# Side-chain swaps in a minibinder against FlgC

The target is the bacterial flagellar basal-body rod protein FlgC.

Target sequence: MEAERVRMDIASSNLANANSVDPETKQPYRRKVPVFEAILKSDGKVPLDEVRVKEIAYDNSPFREKYDPSNPLADKSGYVKLPNVDPVKEMVDMISAMRTYEANLTAFNTHKNMLTSSLEILRV

Starting binder sequence: SGELEKIVAGSTLEEVEAMVKEVSDRVEKKLKVMENPEFKALLKRVHAILNLVLKYLKAEVESPDADPEDIAQYKKLVGQAMEPLIVIINQ

A model of the two together, with the target as the first chain:
């Protein structure tokens, strides 16, 4: 559940900044990428279902460019550097992670409710 | 599931905005009574995502160089974001 929440939040952040450019440096926002790691148990085996976020890194792919010579941020050739974020791709990733996270949270809460209800029946 | 996507795909921007407003009003009512903090946090996130996707849809529809494929994709994503909101607010 934590990994999917982080994927959703990173995609949402990328999407919110898909057109963000620092007006002083003219440096555009750079896409963020989660880096995952396996959690080793004390017996040296890697559990199949224990993956966590190690860090948030930057995507080093090239910035996008748009010809917009009237833009105050345009360079001498008339081009503006824009974030290396594809809004449609980020939205797809964001919603996919969101659906997985919602399904896992709902399944967890349903399982907890079933256990609680079983214990209450036994208290009679 | 796919039924909501079809409805949104055939709707105008104004109709989509009205659907989102109705869902948003229900979300705000549910947040006032919801006690489970994890579902409350999830509801807030999904609602923020829906509004963000709607913002992109509106910007594309109003753009002079609008791409019809982008508009169709954004409408699909609005429908996909509304589905989990409706599930959560009906719990």
């Amino acid at each position: 559940m934590e990994a999917e929440r982080v994927r959703m939040d990173i995609a949402s952040s990328n999407l919110a900044n898909a057109n963000s450019v620092d007006p002083e440096t003219k440096q555009p926002y750079r896409r963020k990428v989660p880096v995952f790691e396996a959690i080793l148990k004390s017996d040296g085996k890697v559990p199949l279902d224990e993956v966590r976020v190690k860090e948030i890194a930057y995507d080093n792919s090239p910035f996008r460019e748009k010809y917009d010579p009237s833009n105050p941020l345009a360079d001498k050739s008339g081009y503006v550097k824009l974030p290396n974020v594809d809004p449609v791709k980020e939205m797809v990733d964001m919603i996919s992670a969101m659906r997985t996270y919602e399904a896992n949270l709902t399944a967890f809460n349903t399982h907890k409710n079933m256990l609680t209800s079983s214990l209450e029946i036994l208290r009679v | 599931s796919g039924e909501l996507e079809k409805i949104v795909a055939g709707s105008t921007l104004e109709e989509v905005e009205a659907m989102v407003k109705e869902v948003s009003d229900r979300v705000e009512k549910k947040l006032k009574v919801m006690e489970n903090p994890e579902f409350k946090a999830l509801l807030k996130r999904v609602h923020a995502i829906l509004n963000l996707v709607l913002k992109y849809l509106k910007a594309e529809v109003e753009s002079p160089d609008a791409d019809p494929e982008d508009i169709a994709q954004y409408k699909k994503l609005v429908g996909q974001a509304m589905e989990p909101l409706i599930v959560i607010i009906n719990q």

All structures and outcomes described here are computed predictions that have not been verified by measurement.

1. The F39H/R45Q variant is predicted to bind worse than the baseline, which is the starting design. Binder Phe39 originally lies against target Leu105, Thr106 and Asn109, while binder Arg45 forms a salt bridge with target Asp9. The candidate cannot be placed reliably, and losing either the hydrophobic ring or the positive charge could be responsible.

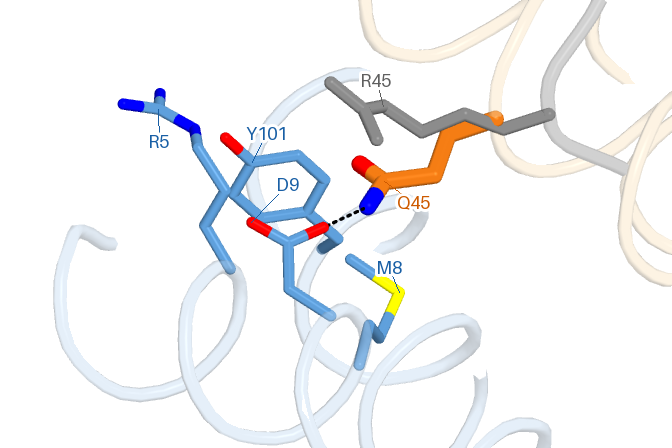
R45Q is shown with the old side chain in gray, the new one in orange, and target Arg5, Met8, Asp9 and Tyr101 in blue. Throughout, dashed lines are the polar contacts of just the one model drawn; a bond that most other predictions lack is treated as absent in the text.

2. With V53L/Q73Y/Q80S in place, the binder is expected to underperform the baseline. Before the swaps, binder Val53 touches target Met91, binder Gln73 meets target Val88, and binder Gln80 reaches target Ile95 and Arg99. Two side chains grow and one shrinks, but without a dependable model of the complex their effects cannot be separated.

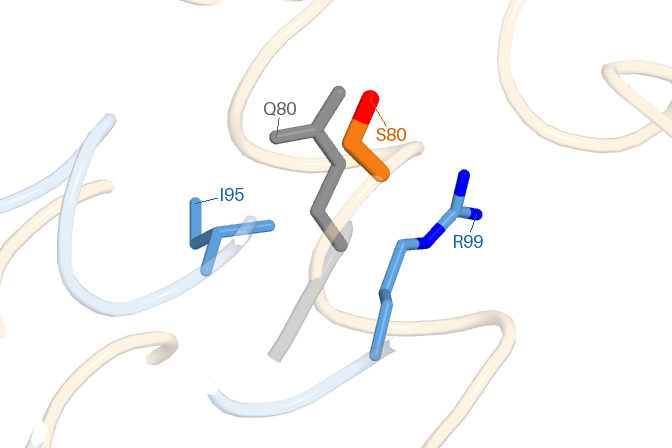
Q80S is shown with target Ile95 and Arg99.

3. The complex bearing I49F is predicted to be tighter than the baseline's. On binder helix 3, Ile49 contacts target Met8, Met94 and Met98. Phenylalanine gives up Met8, keeps the other two and adds target Leu15, Met91 and Ile95. Its broad ring probably fills this methionine-rich surface better, outweighing some contacts lost elsewhere. I49F is carried forward.

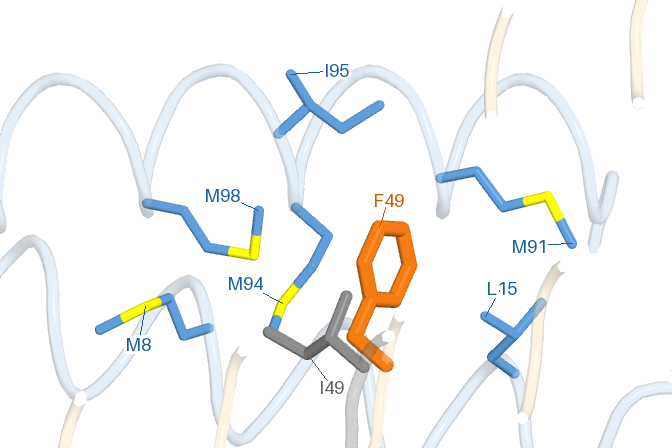
I49F is shown among target Met8, Leu15, Met91, Met94, Ile95 and Met98.

4. Introduced into this binder, E38F is a predicted setback for binding. Binder Glu38 hydrogen-bonds to target Tyr101 and rests against target Leu105. Phenylalanine instead touches target Met1 and Tyr101, but its ring cannot make the hydrogen bond, which may explain the cost.

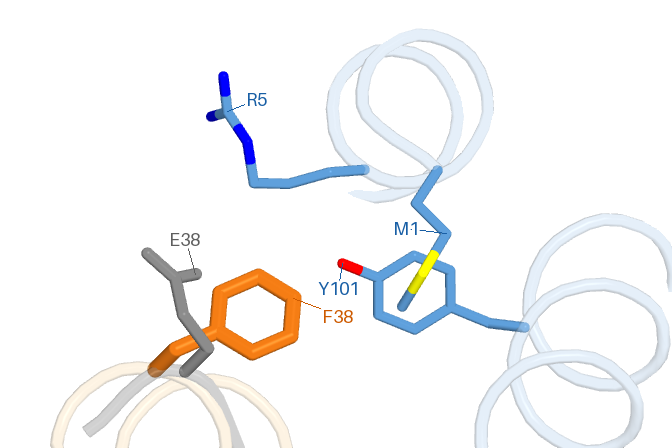
E38F is shown near target Met1, Arg5 and Tyr101, with the old binder laid onto the new pose.

5. For F49I/L52G, the computed effect on binding is strongly unfavorable. The candidate undoes the helpful ring at binder position 49 and removes binder Leu52, which covers target Leu15. No trustworthy binding arrangement emerges. Glycine may add to the damage by destabilizing helix 3.

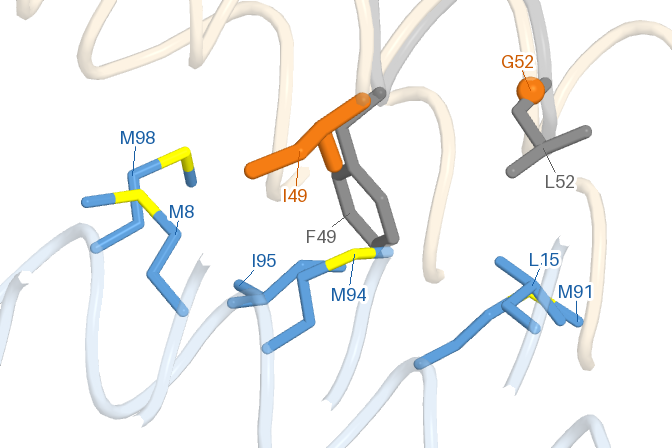
F49I/L52G is shown with target Met8, Leu15, Met91, Met94, Ile95 and Met98.

6. The F39N/V46L variant is modelled as a worse binder than the baseline. Binder Asn39 only grazes target Leu105, where phenylalanine also spans Thr106 and Asn109, and the binder shifts. Binder Leu46 keeps valine's contact with target Met98, so the missing ring is the likelier cause, though the swaps are not separated here.

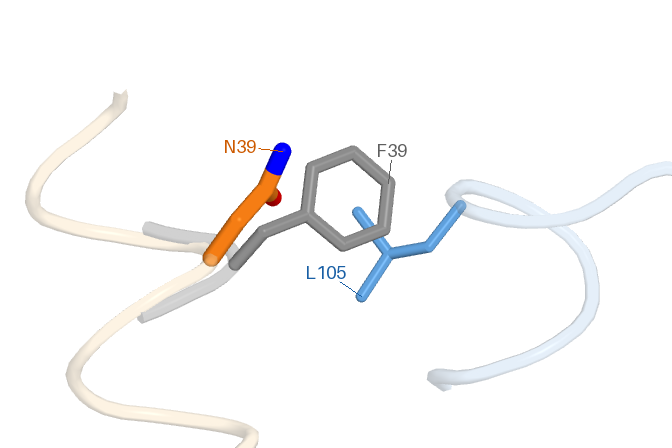
F39N is shown beside target Leu105, with the old binder laid onto the new pose.

7. With F39V/V53Y in place, the binder is predicted to fall far short of the baseline. Valine offers less surface than binder Phe39 to target Leu105, while tyrosine may crowd the spot where compact binder Val53 meets target Met91. Both explanations are tentative because the candidate's placement is uncertain.

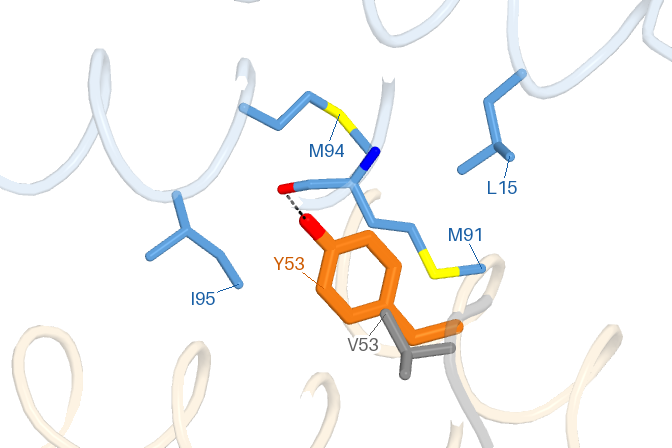
V53Y is shown with target Leu15, Met91, Met94 and Ile95.

8. The complex bearing F39Q is expected to be looser than the baseline's. Binder Gln39 just brushes target Leu105 and no longer lies along target Thr106 and Asn109. This single swap isolates position 39 and suggests that a flexible polar amide cannot replace the flat hydrophobic face of phenylalanine.

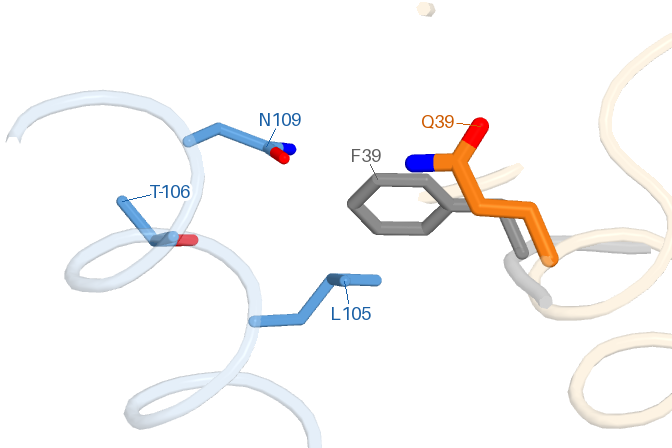
F39Q is shown with target Leu105, Thr106 and Asn109.

9. Introduced alone, Q73Y sets predicted binding back. On binder helix 4, Gln73 sits against target Val88, whereas tyrosine meets the distant target Phe108 in a different binding arrangement. The new aromatic contact therefore comes at the expense of the original fit.

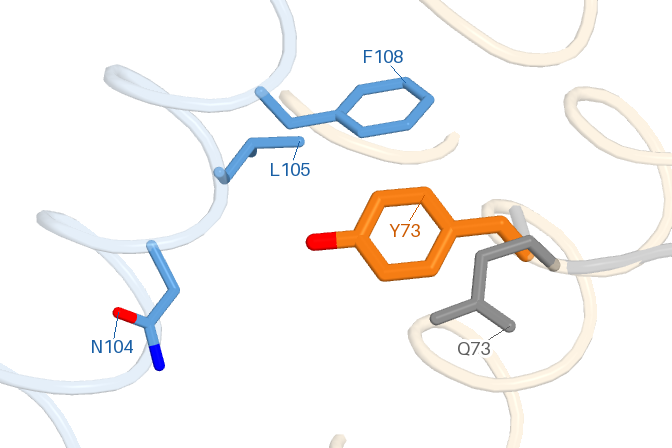
Q73Y is shown near target Asn104, Leu105 and Phe108, with the old binder laid onto the new pose.

10. For L42A/P84D/Q91R, the predicted effect on binding is about neutral. Binder Ala42 loses leucine's packing against target Met8, Tyr101 and Glu102, while binder Asp84 gains a salt bridge to target Arg99. Binder Arg91 finds no lasting partner, and binder Arg45 loses its bridge to target Asp9. Gains and losses may cancel, and the baseline stays unchanged.

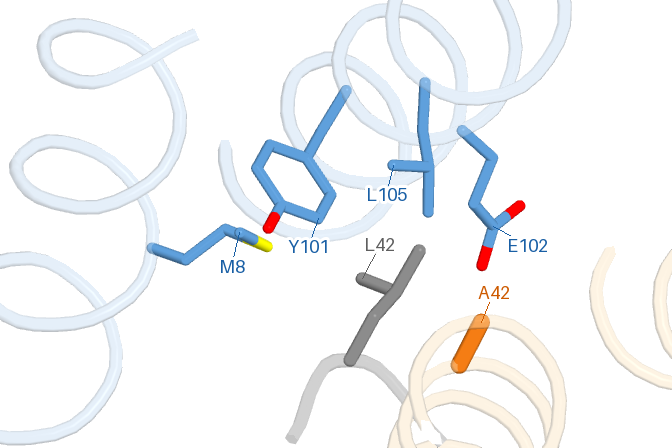
L42A is shown with target Met8, Tyr101, Glu102 and Leu105.

11. The Y56Q/A81K variant is predicted to bind far worse than the baseline. Binder Tyr56 hydrogen-bonds to the backbone of target Leu15 and nestles against Leu15, Pro87 and Met91. Glutamine lacks its ring, and binder Lys81 introduces a charge near hydrophobic target Ile95 and Met98. Either could explain why no convincing complex emerges.

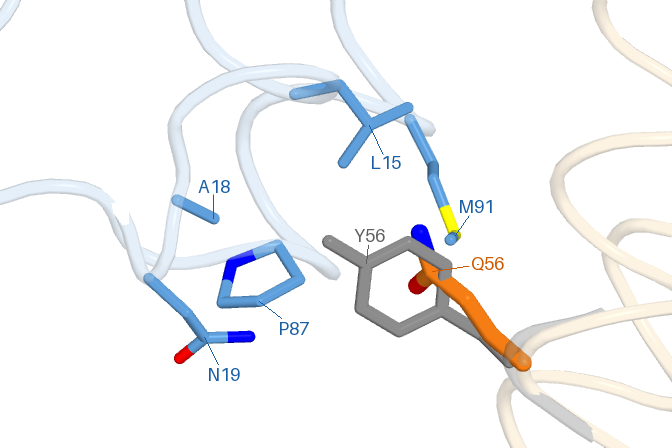
Y56Q is shown near target Leu15, Pro87 and Met91, with the variant laid onto the earlier design's pose.

12. With R45E in place, the binder is expected to underperform the baseline by a wide margin. Binder Arg45 pairs with target Asp9 but also sits near the positive target Arg5. Reversing its charge leaves no reliable docking, perhaps because repulsion from Asp9 outweighs any attraction to Arg5.

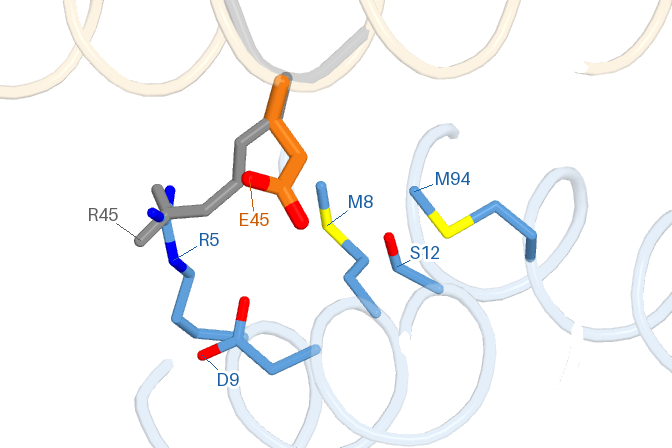
R45E is shown with target Arg5, Met8, Asp9, Ser12 and Met94.

13. The complex bearing Q73F is predicted to be much looser than the baseline's. Binder Gln73 contacts target Val88, but with phenylalanine the binder has no well-defined position. Together with Q73Y, this suggests that the site accommodates aromatic rings poorly, despite its hydrophobic partner.

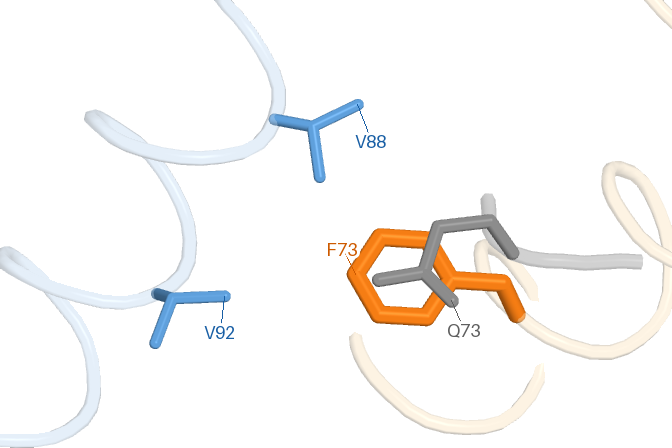
Q73F is shown with target Val88 and Val92.

14. Introduced together, D70I/L77V is a predicted improvement for binding. Binder Asp70 has no persistent target contact, while isoleucine lightly touches target Val88. Binder Val77 retains leucine's contacts with target Met91 and Ile95. Removing a charge beside a hydrophobic patch may help, but these small contact changes do not clearly explain the gain. Both swaps join the baseline.

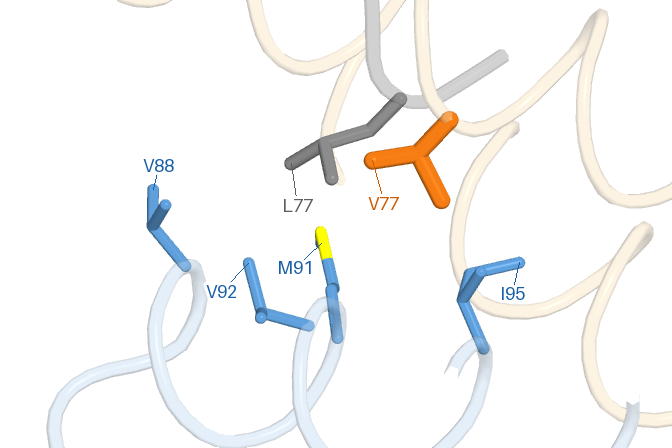
L77V is shown with target Val88, Met91, Val92 and Ile95.

15. For E38S/V53N/P84G, the computed verdict on binding is strongly unfavorable. Binder Glu38, Val53 and Pro84 rest against target Leu105, Met91 and Met98, respectively. The replacements are smaller or more polar and plausibly weaken that packing, although the complex is too uncertain to show which matters most.

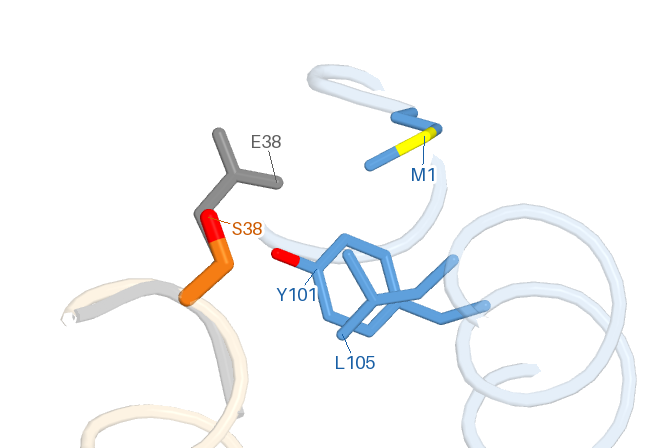
E38S is shown near target Met1, Tyr101 and Leu105, with the variant laid onto the earlier design's pose.

16. The Y74W variant is modelled as a far worse binder than the baseline. Binder Tyr74 fits against target Val88 and Met91, whereas tryptophan yields no credible placement. Its larger double ring may not fit the same space, even though both residues are aromatic.

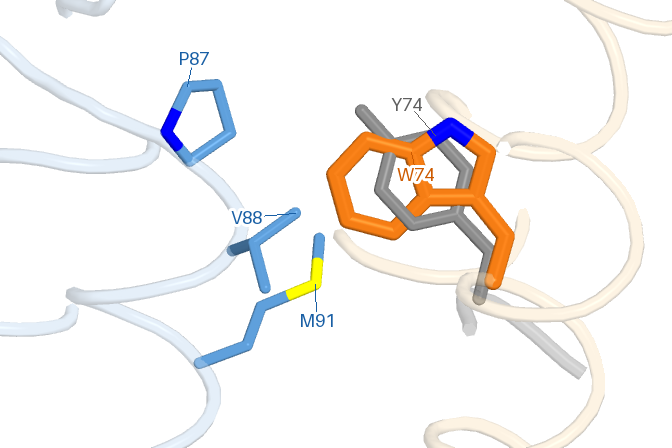
Y74W is shown with target Pro87, Val88 and Met91.

17. With R45F/L52Q/Y56R in place, predicted binding falls far below the baseline. Binder Phe45 spreads over target Met8, Asp9, Ser12, Met94 and Met98 but cannot form the salt bridge. Binder Gln52 loses target Ala16, and binder Arg56 loses target Pro87 while keeping the hydrogen bond to target Leu15. The added packing may not repay an unpaired Asp9 and more polar groups around Leu15.

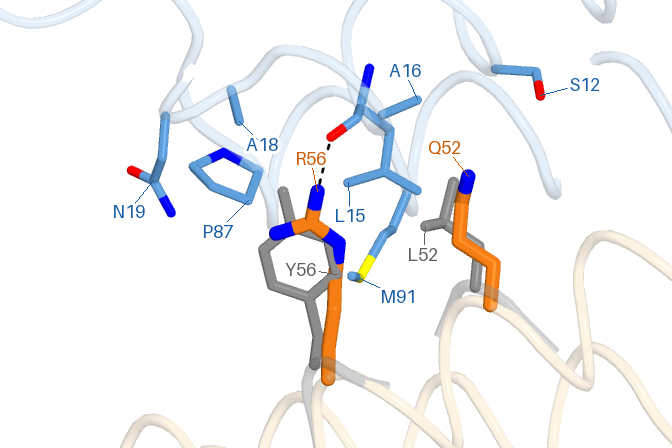
Y56R/L52Q is shown with target Leu15, Ala16, Pro87 and Met91.

18. The complex bearing L52V/V77L/P84L is predicted to be tighter than the baseline's. Binder Val52 keeps target Leu15, and the restored binder Leu77 meets target Met91 and Val92. Binder Leu84 reaches target Arg99 and Glu102 as well as proline's partner, Met98. Replacing proline may also steady helix 4, but no swap can be credited alone. All three are carried forward.

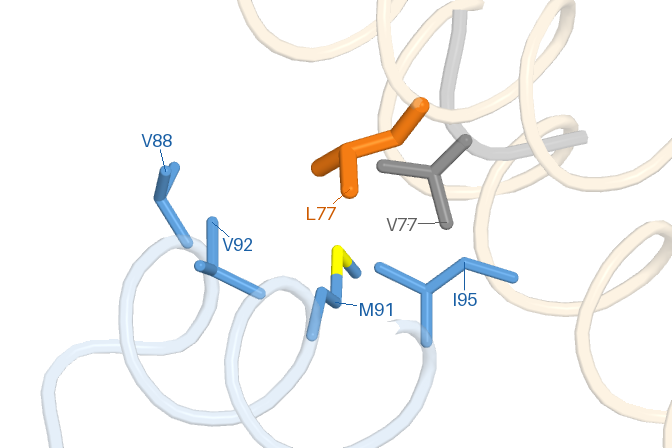
V77L is shown with target Val88, Met91, Val92 and Ile95.

Candidate 18 is the best design overall and is predicted to bind far better than the start. Its net changes are I49F/L52V/D70I/P84L.

Final binder sequence: SGELEKIVAGSTLEEVEAMVKEVSDRVEKKLKVMENPEFKALLKRVHAFLNVVLKYLKAEVESPDADPEIIAQYKKLVGQAMELLIVIINQ

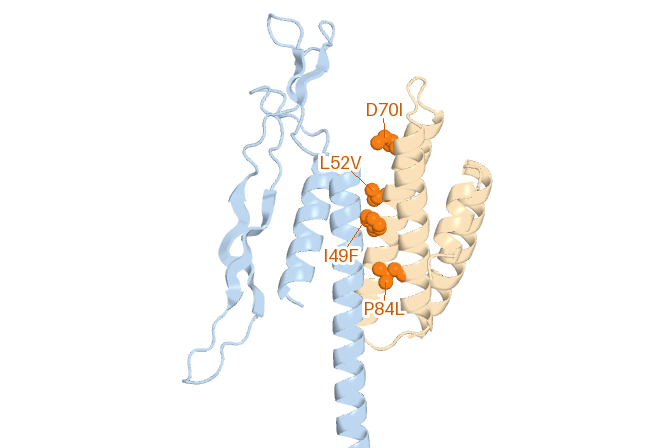
The final complex shows the target in pale blue and the binder in pale orange, with side chains that differ from the start as orange spheres.

The predictions favor a binder whose helices 3 and 4 cover FlgC's methionine-rich helical surface with well-fitted hydrophobic side chains. Single swaps support binder Phe49 against target Met91, Met94, Ile95 and Met98, binder Phe39 against target Leu105, and binder Tyr74 against target Val88 and Met91. They also favor keeping binder Arg45 opposite target Asp9, along with binder Glu38 and Gln73.

Combined swaps give less direct support to binder Tyr56 beside target Leu15 and Pro87, compact valine at binder position 53, and aliphatic side chains at 52, 70, 77 and 84. The predictions argue against small or polar residues at binder position 39, a negative charge at 45, phenylalanine at 38, aromatic rings at 73 and tryptophan at 74.